Reading a nanobody interface on an archaeal TfoX domain

The surface this nanobody covers is made mostly of strands and neighboring loops, where methionine, leucine and tyrosine side chains lie among charged ones. It belongs to an archaeal TfoX N-terminal domain-containing protein, of which the sequence here may be a single domain.

Target: MPSGANSLEKVRSVLPEITARKMMGEYLLYMDGILFGGIYDDRLLLKITKASSTMLKEYDSALPYDGGGEMILFSEPYDEELLKKVVMAMVPELRK

Starting nanobody: QVQLVETGGGLVQPGGSLKLSCAASGSISDFRYMGWYRQAPGKQRELVATMRSGGRIESEDSVKGRFTISRDNAKNTVYLQMNSLKPEDTAVYYCNALKLGGNGDEYWGQGTQVTVSS

This is the structural model for those sequences.
Amino acid sequence: MPSGANSLEKVRSVLPEITARKMMGEYLLYMDGILFGGIYDDRLLLKITKASSTMLKEYDSALPYDGGGEMILFSEPYDEELLKKVVMAMVPELRK
Amino acid sequence: QVQLVETGGGLVQPGGSLKLSCAASGSISDFRYMGWYRQAPGKQRELVATMRSGGRIESEDSVKGRFTISRDNAKNTVYLQMNSLKPEDTAVYYCNALKLGGNGDEYWGQGTQVTVSS
Repeated sequence: MPSGANSLEKVRSVLPEITARKMMGEYLLYMDGILFGGIYDDRLLLKITKASSTMLKEYDSALPYDGGGEMILFSEPYDEELLKKVVMAMVPELRK
Repeated sequence: QVQLVETGGGLVQPGGSLKLSCAASGSISDFRYMGWYRQAPGKQRELVATMRSGGRIESEDSVKGRFTISRDNAKNTVYLQMNSLKPEDTAVYYCNALKLGGNGDEYWGQGTQVTVSS
């Protein structure tokens, strides 16, 4: 899975604290044990929260798969500071 | 939101069989992945078998040919048929389900103990 693994390494370079779970060519991304997004067909998708929808208004939405719910497509080239800020803001919301 | 309840664990002799069930409190039709993980004492939790929406299955090499994952959408239940059990299969087995996108999340059951001992 060269392309998916390359995308994961790009995200890890920005967010070294995340963990990932690989499943059939897709990656689930966790911060502090909280699922906040994933990598689907080489696309970084973030869950829609109050923080992510507010901070990423200019970003498109996408489906991770047919029948899945919408997520925010965090397109390349990554705005690294924004990615750090948005994920850190999302985690408290997703924890409960 | 979604609760997962495992049943079917127990004590069994080597070479025996068990069938685990994971009943979900709601529909499983929109879950991306449903499957089974296990954790033996002192080891990390590891994938046993999982089924993706659309039916694709991934399983750990050590259980291929011995364990079979299946699901019954009408009963909102996922099964793990375990045959030819070995002492190294002893672990707590956990049901895991992933509903991705939207308000989806990851869900874990409480686990069920499987002990393979003579």

All structures are computer models, and all effects on binding are predicted from them rather than measured. Residues are numbered sequentially along each chain, without an antibody numbering scheme. Every edit is in the binder, whose three binding loops are CDR1, CDR2 and CDR3. Each design is built on and compared with the template, meaning the best design so far.

Problem: What happens when G54L puts a leucine in place of a CDR2 glycine?

Solution: The design scores below the template. Neither residue makes a lasting contact with the target, but binder D30 loses its backbone hydrogen bond to target Y65. The cost may be indirect, since glycine allows loop shapes that leucine resists.

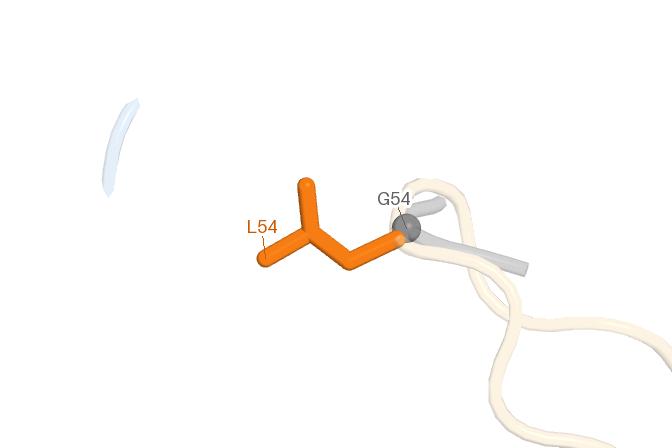
G54L, with the old residue gray and the new one orange; target residues, blue in close-ups, are too distant to appear here. Dashes in these pictures mark polar contacts in a single prediction; the discussion ignores those that don't recur across predictions.

Problem: How does N96P, a proline at the base of CDR3, fare?

Solution: It is a far poorer predicted binder. N96 hydrogen-bonds to target R21, and the variant cannot be placed reliably on the target. Proline lacks the side-chain amide for that bond and may also distort the backbone.

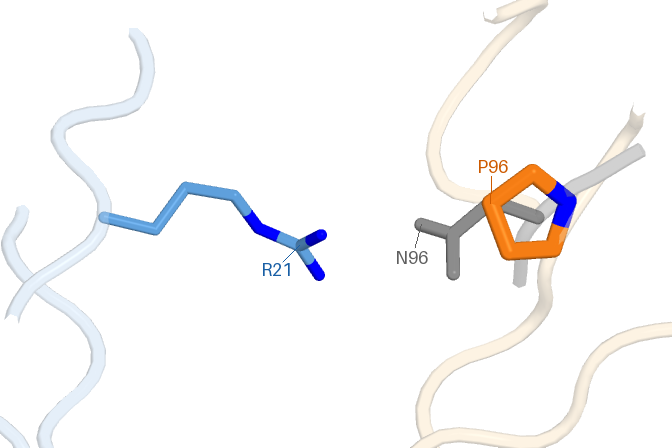
N96P overlaid on the template's pose, beside target R21.

Problem: R32K+G104R exchanges one positive residue for another in CDR1 and adds one to CDR3. What follows?

Solution: The calculation disfavors the pair. In the template, R32 forms a salt bridge with target E26 and rests against target Y65, while the G104 backbone hydrogen-bonds to target K47. The variant's placement is uncertain, and neither edit can be blamed alone.

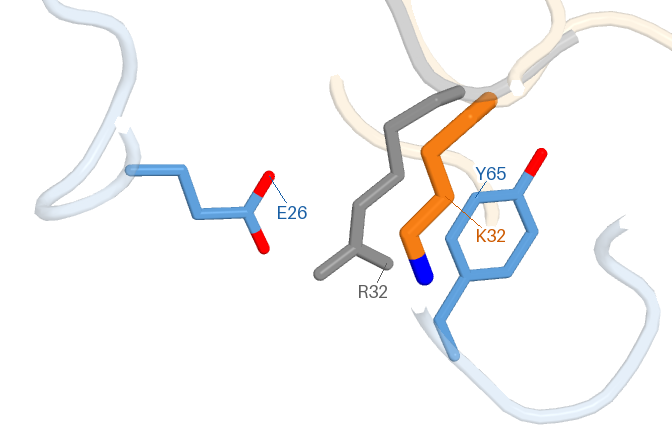
R32K with target E26 and Y65.

Problem: What if Y33L+R52W takes an aromatic ring out of CDR1 and puts one into CDR2?

Solution: The design is predicted to bind much worse. Y33 lies against target M23 and M24, hydrogen-bonding to the target's M23 backbone and E26. R52 contacts target M24 and bonds to its backbone. No dependable pose emerges for the variant, perhaps because the new shapes cannot reproduce this mix of packing and polar bonds.

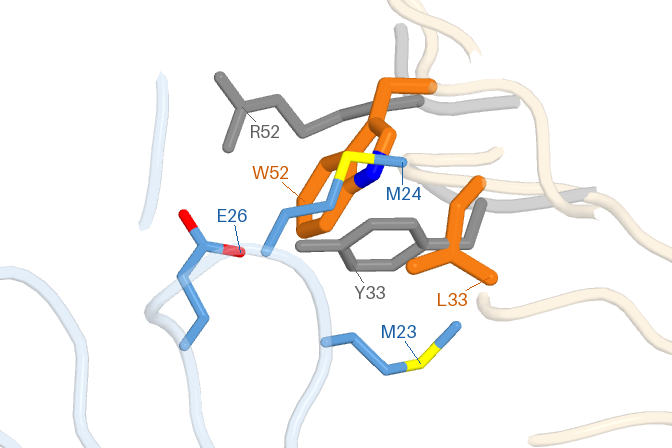
Y33L+R52W overlaid on the template's pose, with target M23, M24 and E26.

Problem: Does CDR1 suit the branched, nonpolar side chain of R32I?

Solution: This design is inferior by the score. Isoleucine cannot keep the salt bridge to target E26 and may fit poorly against target Y65. With no trustworthy pose, both explanations remain inferences.

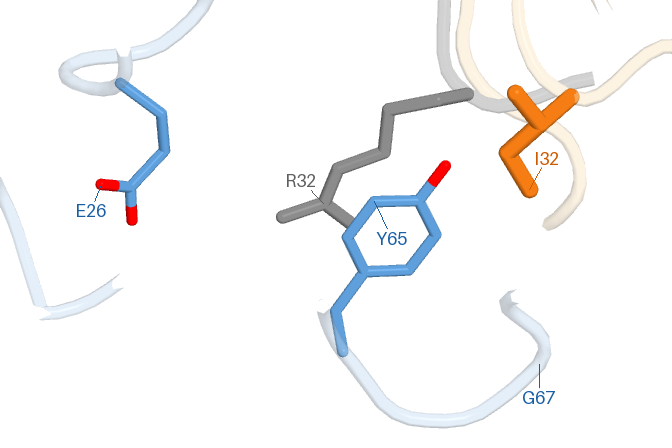
R32I with target E26, Y65 and G67.

Problem: R56A+L98G shortens one side chain in CDR2 and removes one in CDR3. Where does it land?

Solution: It scores far below the template. R56 covers target M24, L98 covers target M23 and L28, and without them the model finds no convincing placement. Lost nonpolar packing is a plausible cause, although the two edits are not separated.

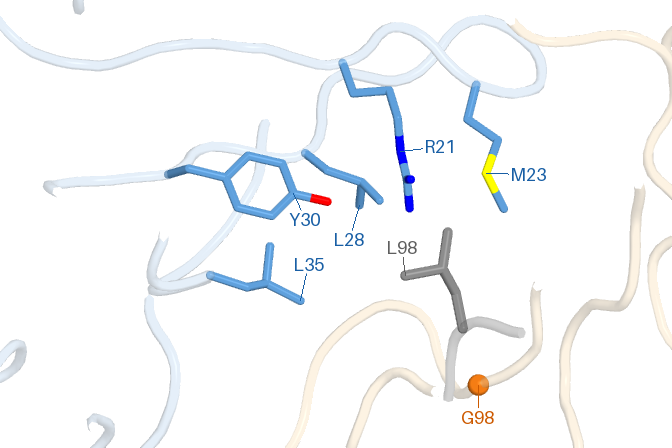
L98G with target R21, M23, L28, Y30 and L35.

Problem: What comes of D105P, which replaces a CDR3 acid with a rigid ring?

Solution: It is predicted to bind worse. D105 only brushes target L35 and K47, and proline brushes K47 alone. Elsewhere, binder D30 and L100 both lose backbone hydrogen bonds to target Y65, suggesting that proline disturbs how the loops sit.

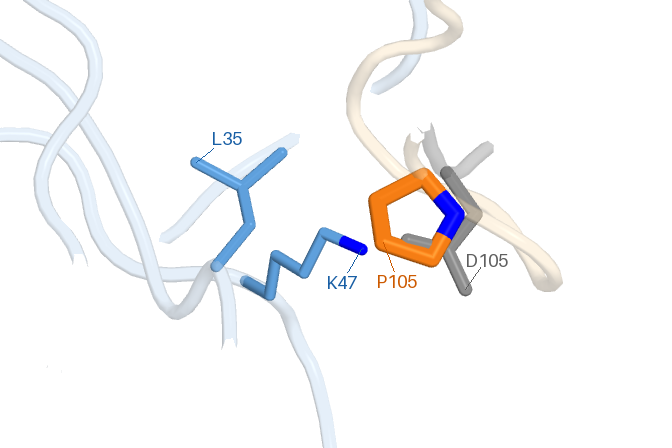
D105P with target L35 and K47.

Problem: How does R56S+K99R, with a small polar residue in CDR2 and an arginine in CDR3, compare?

Solution: It scores about level with the template, which is retained. Serine merely grazes target M24, where R56 packs, and either residue at 99 hardly reaches target Y65. The long side chain at 56 thus looks dispensable, hinting that L98G is the costlier half of R56A+L98G.

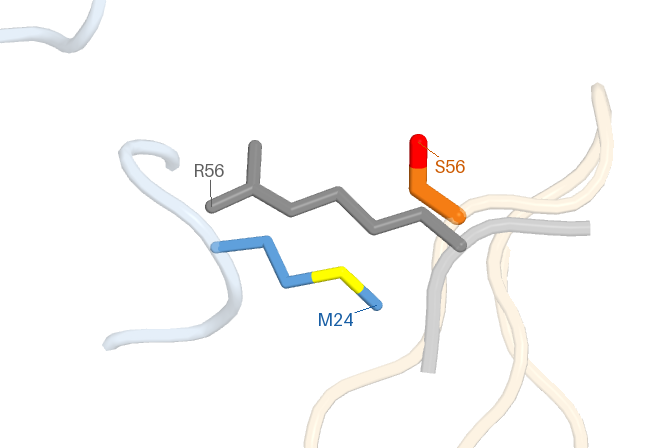
R56S beside target M24.

Problem: R32Q+L98I puts a neutral amide in CDR1 and moves a side-chain branch in CDR3. What is the result?

Solution: The design is a better predicted binder and becomes the template, carrying both edits forward. Q32 gives up the salt bridge to target E26 but stays against target Y65, adding a backbone hydrogen bond to it. I98 packs against target L28 but no longer M23.

The whole binder also shifts. Its Y33 trades hydrogen bonds with target M23 and E26 for one with target Y40. Target Y65 loses its bond to binder D30, but gains one from binder S53 and packing from binder R52. This new seating may explain the gain, which belongs to the pair of edits together.

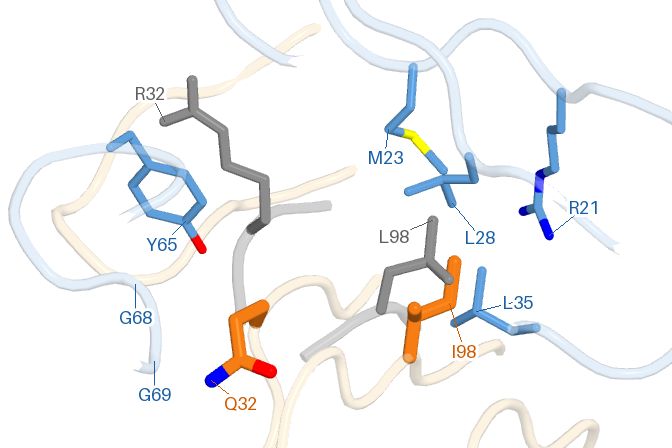
R32Q+L98I with target R21, M23, L28, L35, Y65, G68 and G69.

Problem: What does a positive charge in CDR3, through L100R, do?

Solution: The calculation strongly disfavors it. In the shifted template, L100 rests on target P64, whereas arginine hydrogen-bonds to the backbone of target G67. Other contacts appear, but binder Y33 loses its bond to target Y40 and binder D105 its packing on target L35. New polar bonds apparently do not compensate for losing the leucine.

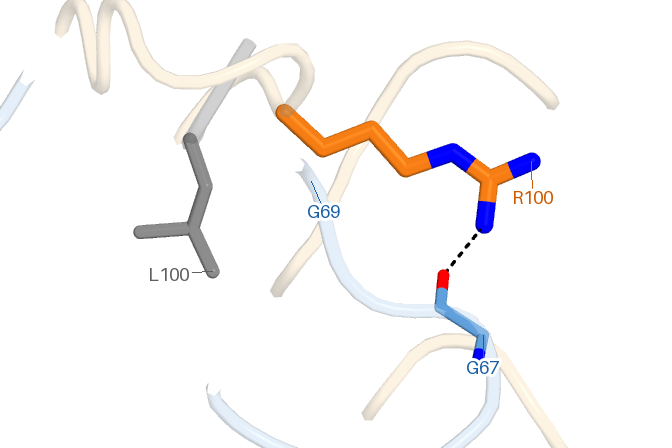
L100R with target G67 and G69, the old binder overlaid on the new pose.

Problem: E106L swaps an acid late in CDR3 for a hydrocarbon. How does it score?

Solution: It falls far below the template. E106 makes a salt bridge with target R21 and a hydrogen bond with target Y30. Leucine can offer neither, which probably explains why no reliable pose is found.

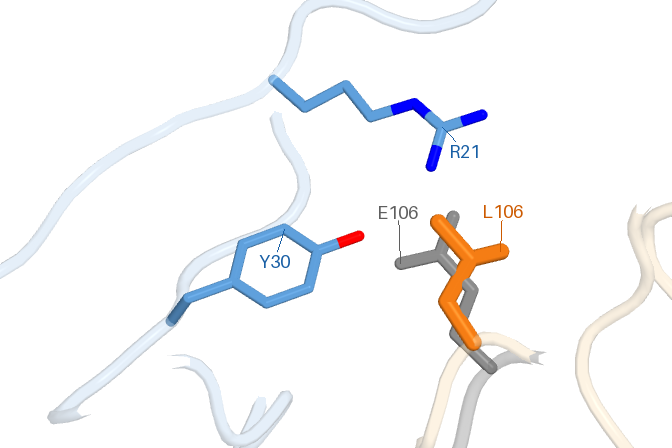
E106L overlaid on the template's pose, with target R21 and Y30.

Problem: What about L100N, which is polar but uncharged and close to leucine in size?

Solution: It is predicted to bind much worse. Asparagine sits against target G69 instead of P64. Binder Q32 and Y33 find new contacts but lose their respective hydrogen bonds to target Y65 and Y40. Taken with L100R, this suggests that position 100 needs a nonpolar side chain.

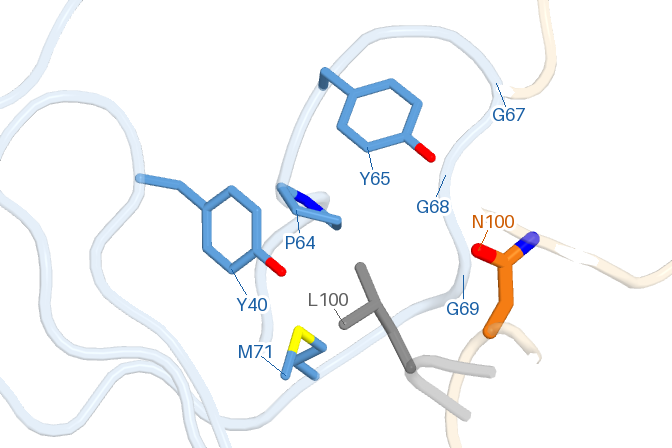
L100N with target Y40, P64, Y65, G67, G68, G69 and M71.

Problem: G102I adds bulk to the middle of CDR3. Does it matter?

Solution: The score is essentially unchanged, and the edit is not kept. Glycine skims target K47 and L94, while isoleucine skims target I48. The position seems peripheral in this pose.

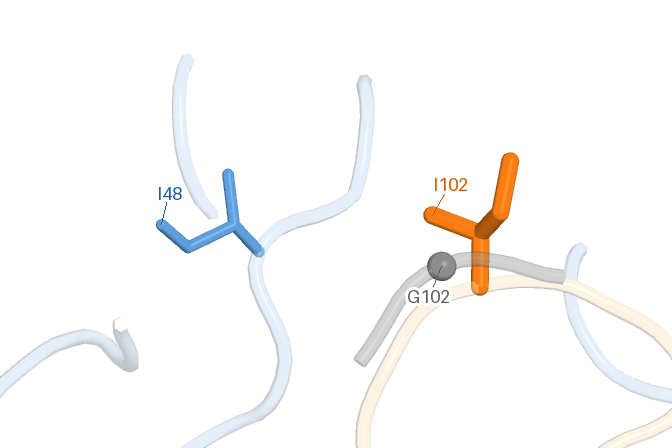
G102I beside target I48.

Problem: What happens when D105N removes a CDR3 charge while preserving the shape?

Solution: The design is superior by the score, and N105 joins the template. It keeps the packing against target L35 and adds a hydrogen bond to that residue's backbone, while the backbone of binder L100 gains one to target K47. An amide can donate a hydrogen bond where a carboxylate cannot, which may be the advantage.

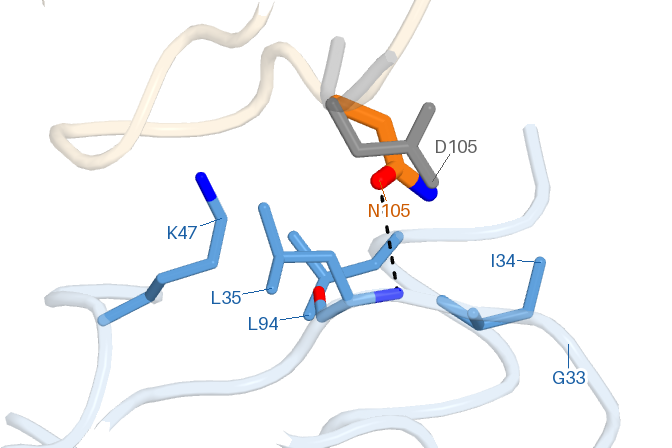
D105N with target G33, I34, L35, K47 and L94.

Problem: How does CDR3 respond to an amide introduced by I98Q?

Solution: The result is a much poorer predicted binder. Packing against target L28 gives way to glancing contacts with target R21, M23, L28 and Y30. Binder N96 loses its bond to target R21, and binder E106 its packing on target Y30. A polar group seems ill suited to this partly oily patch.

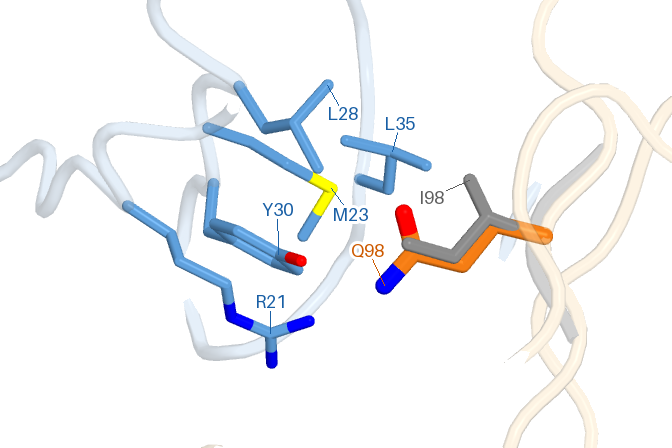
I98Q with target R21, M23, L28, Y30 and L35.

Problem: E106Q turns another CDR3 acid into its amide. What should we expect?

Solution: It is far inferior by the score. The salt bridge to target R21 and the hydrogen bond to target Y30 disappear, leaving a faint touch on Y30. Binder N96 and I98 also lose their holds on target R21 and L28, respectively. Since both glutamine and leucine cost so much, the negative charge is probably what counts.

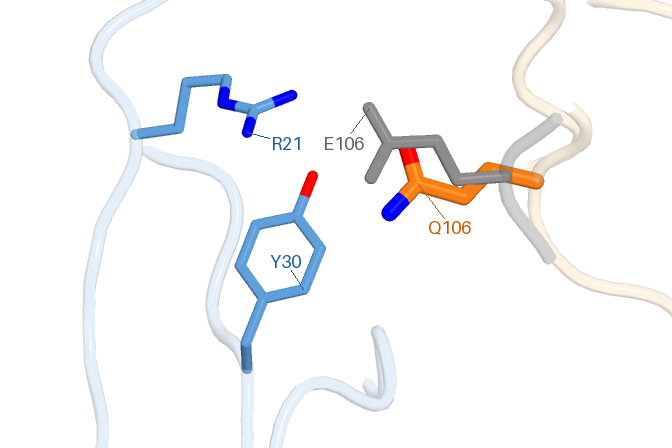
E106Q with target R21 and Y30.

Problem: What is the effect of R52N, a shorter, neutral residue in CDR2?

Solution: Predicted binding stays about the same, and the template keeps R52. Asparagine still lies against target M24 and Y65, so the charge appears unnecessary. Binder L100 and N105 lose their packing on target P64 and L35, without evident cost.

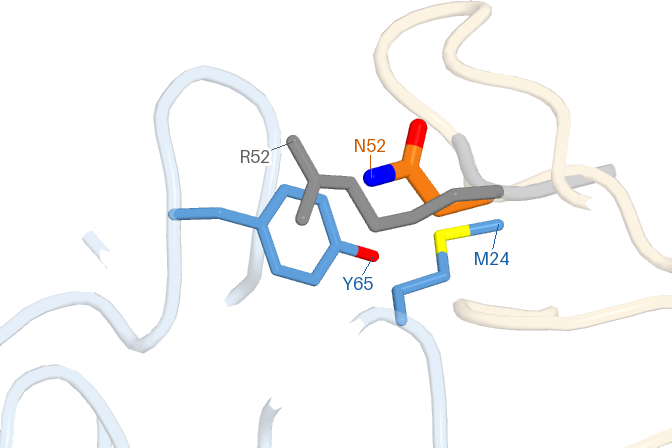
R52N with target M24 and Y65.

Problem: T50I makes a CDR2 side chain larger and nonpolar. How does the calculation respond?

Solution: It shows no clear preference, so T50 stays. Threonine just reaches target M23 and M24, whereas isoleucine packs against M23. The contacts do not explain why the closer fit earns nothing.

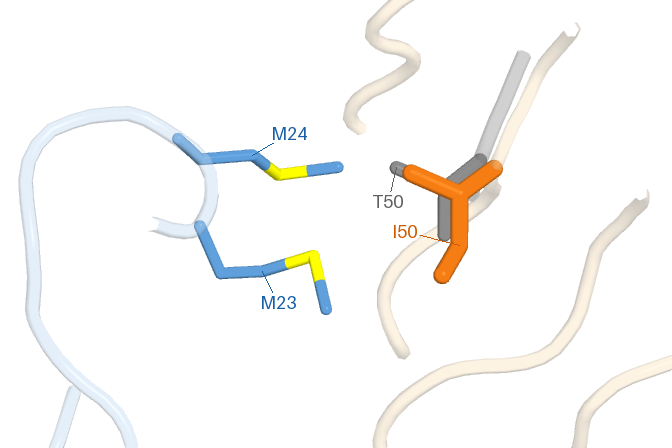
T50I with target M23 and M24.

Problem: What if K99V replaces a long, charged CDR3 residue with a short, branched one?

Solution: The calculation favors it, and V99 enters the template. Both residues hydrogen-bond to target K47 through their backbone, so the visible change is next door. Binder L100 leaves target P64 for target L28, L35 and M71, while binder I98 loses its packing on L28. Valine may restrict the loop in a way that steers L100 onto this nonpolar patch.

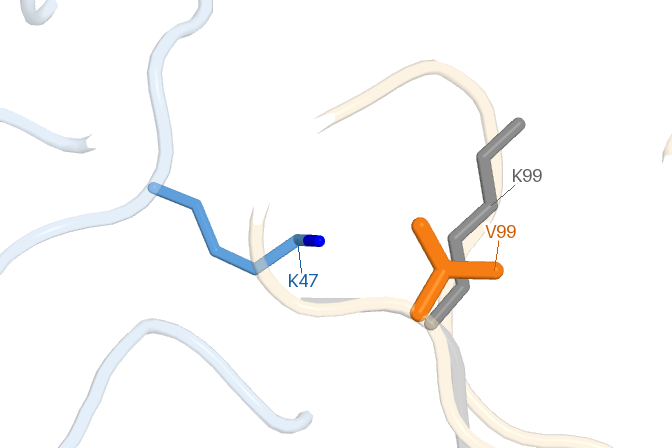
K99V beside target K47.

The best design overall is R32Q+L98I+K99V+D105N. It scores far above the starting nanobody, and its interface is modelled with confidence.

Final nanobody: QVQLVETGGGLVQPGGSLKLSCAASGSISDFQYMGWYRQAPGKQRELVATMRSGGRIESEDSVKGRFTISRDNAKNTVYLQMNSLKPEDTAVYYCNAIVLGGNGNEYWGQGTQVTVSS

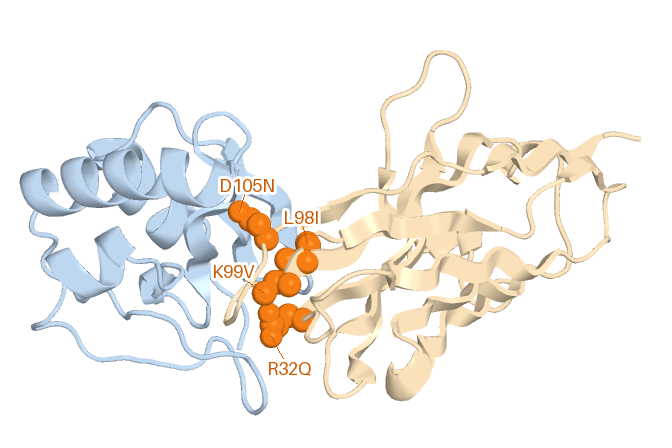
The whole final complex, with the target pale blue, the binder pale orange and the side chains that differ from the start as orange spheres.

What, then, does this target want? The predictions favor an acid at binder position 106, facing target R21 and Y30, with binder N96 also bonding to R21. They favor nonpolar side chains at 98 and 100, with L100 ultimately covering target L28, L35, Y40 and M71. Valine suits position 99, and a neutral amide at 105 reaches the backbone of target L35. The binder's backbone at 99, 100 and 104 holds target K47.

In the other loops, the favored arrangement surrounds target Y65 with binder Q32, R52 and S53. Binder Y33 lies over target M23 and M24 while bonding to target Y40, and binder R52, R56 and E58 also contact M24. Binder positions 50, 52, 56 and 102 tolerate some change without predicted gain.

The predictions argue against neutralizing position 106, making 98 or 100 polar, putting proline at 96 or 105, and placing leucine at 54 or isoleucine at 32. The same acid-to-amide change is favored at 105 and strongly disfavored at 106, so each side chain is best chosen for the part of the target it faces.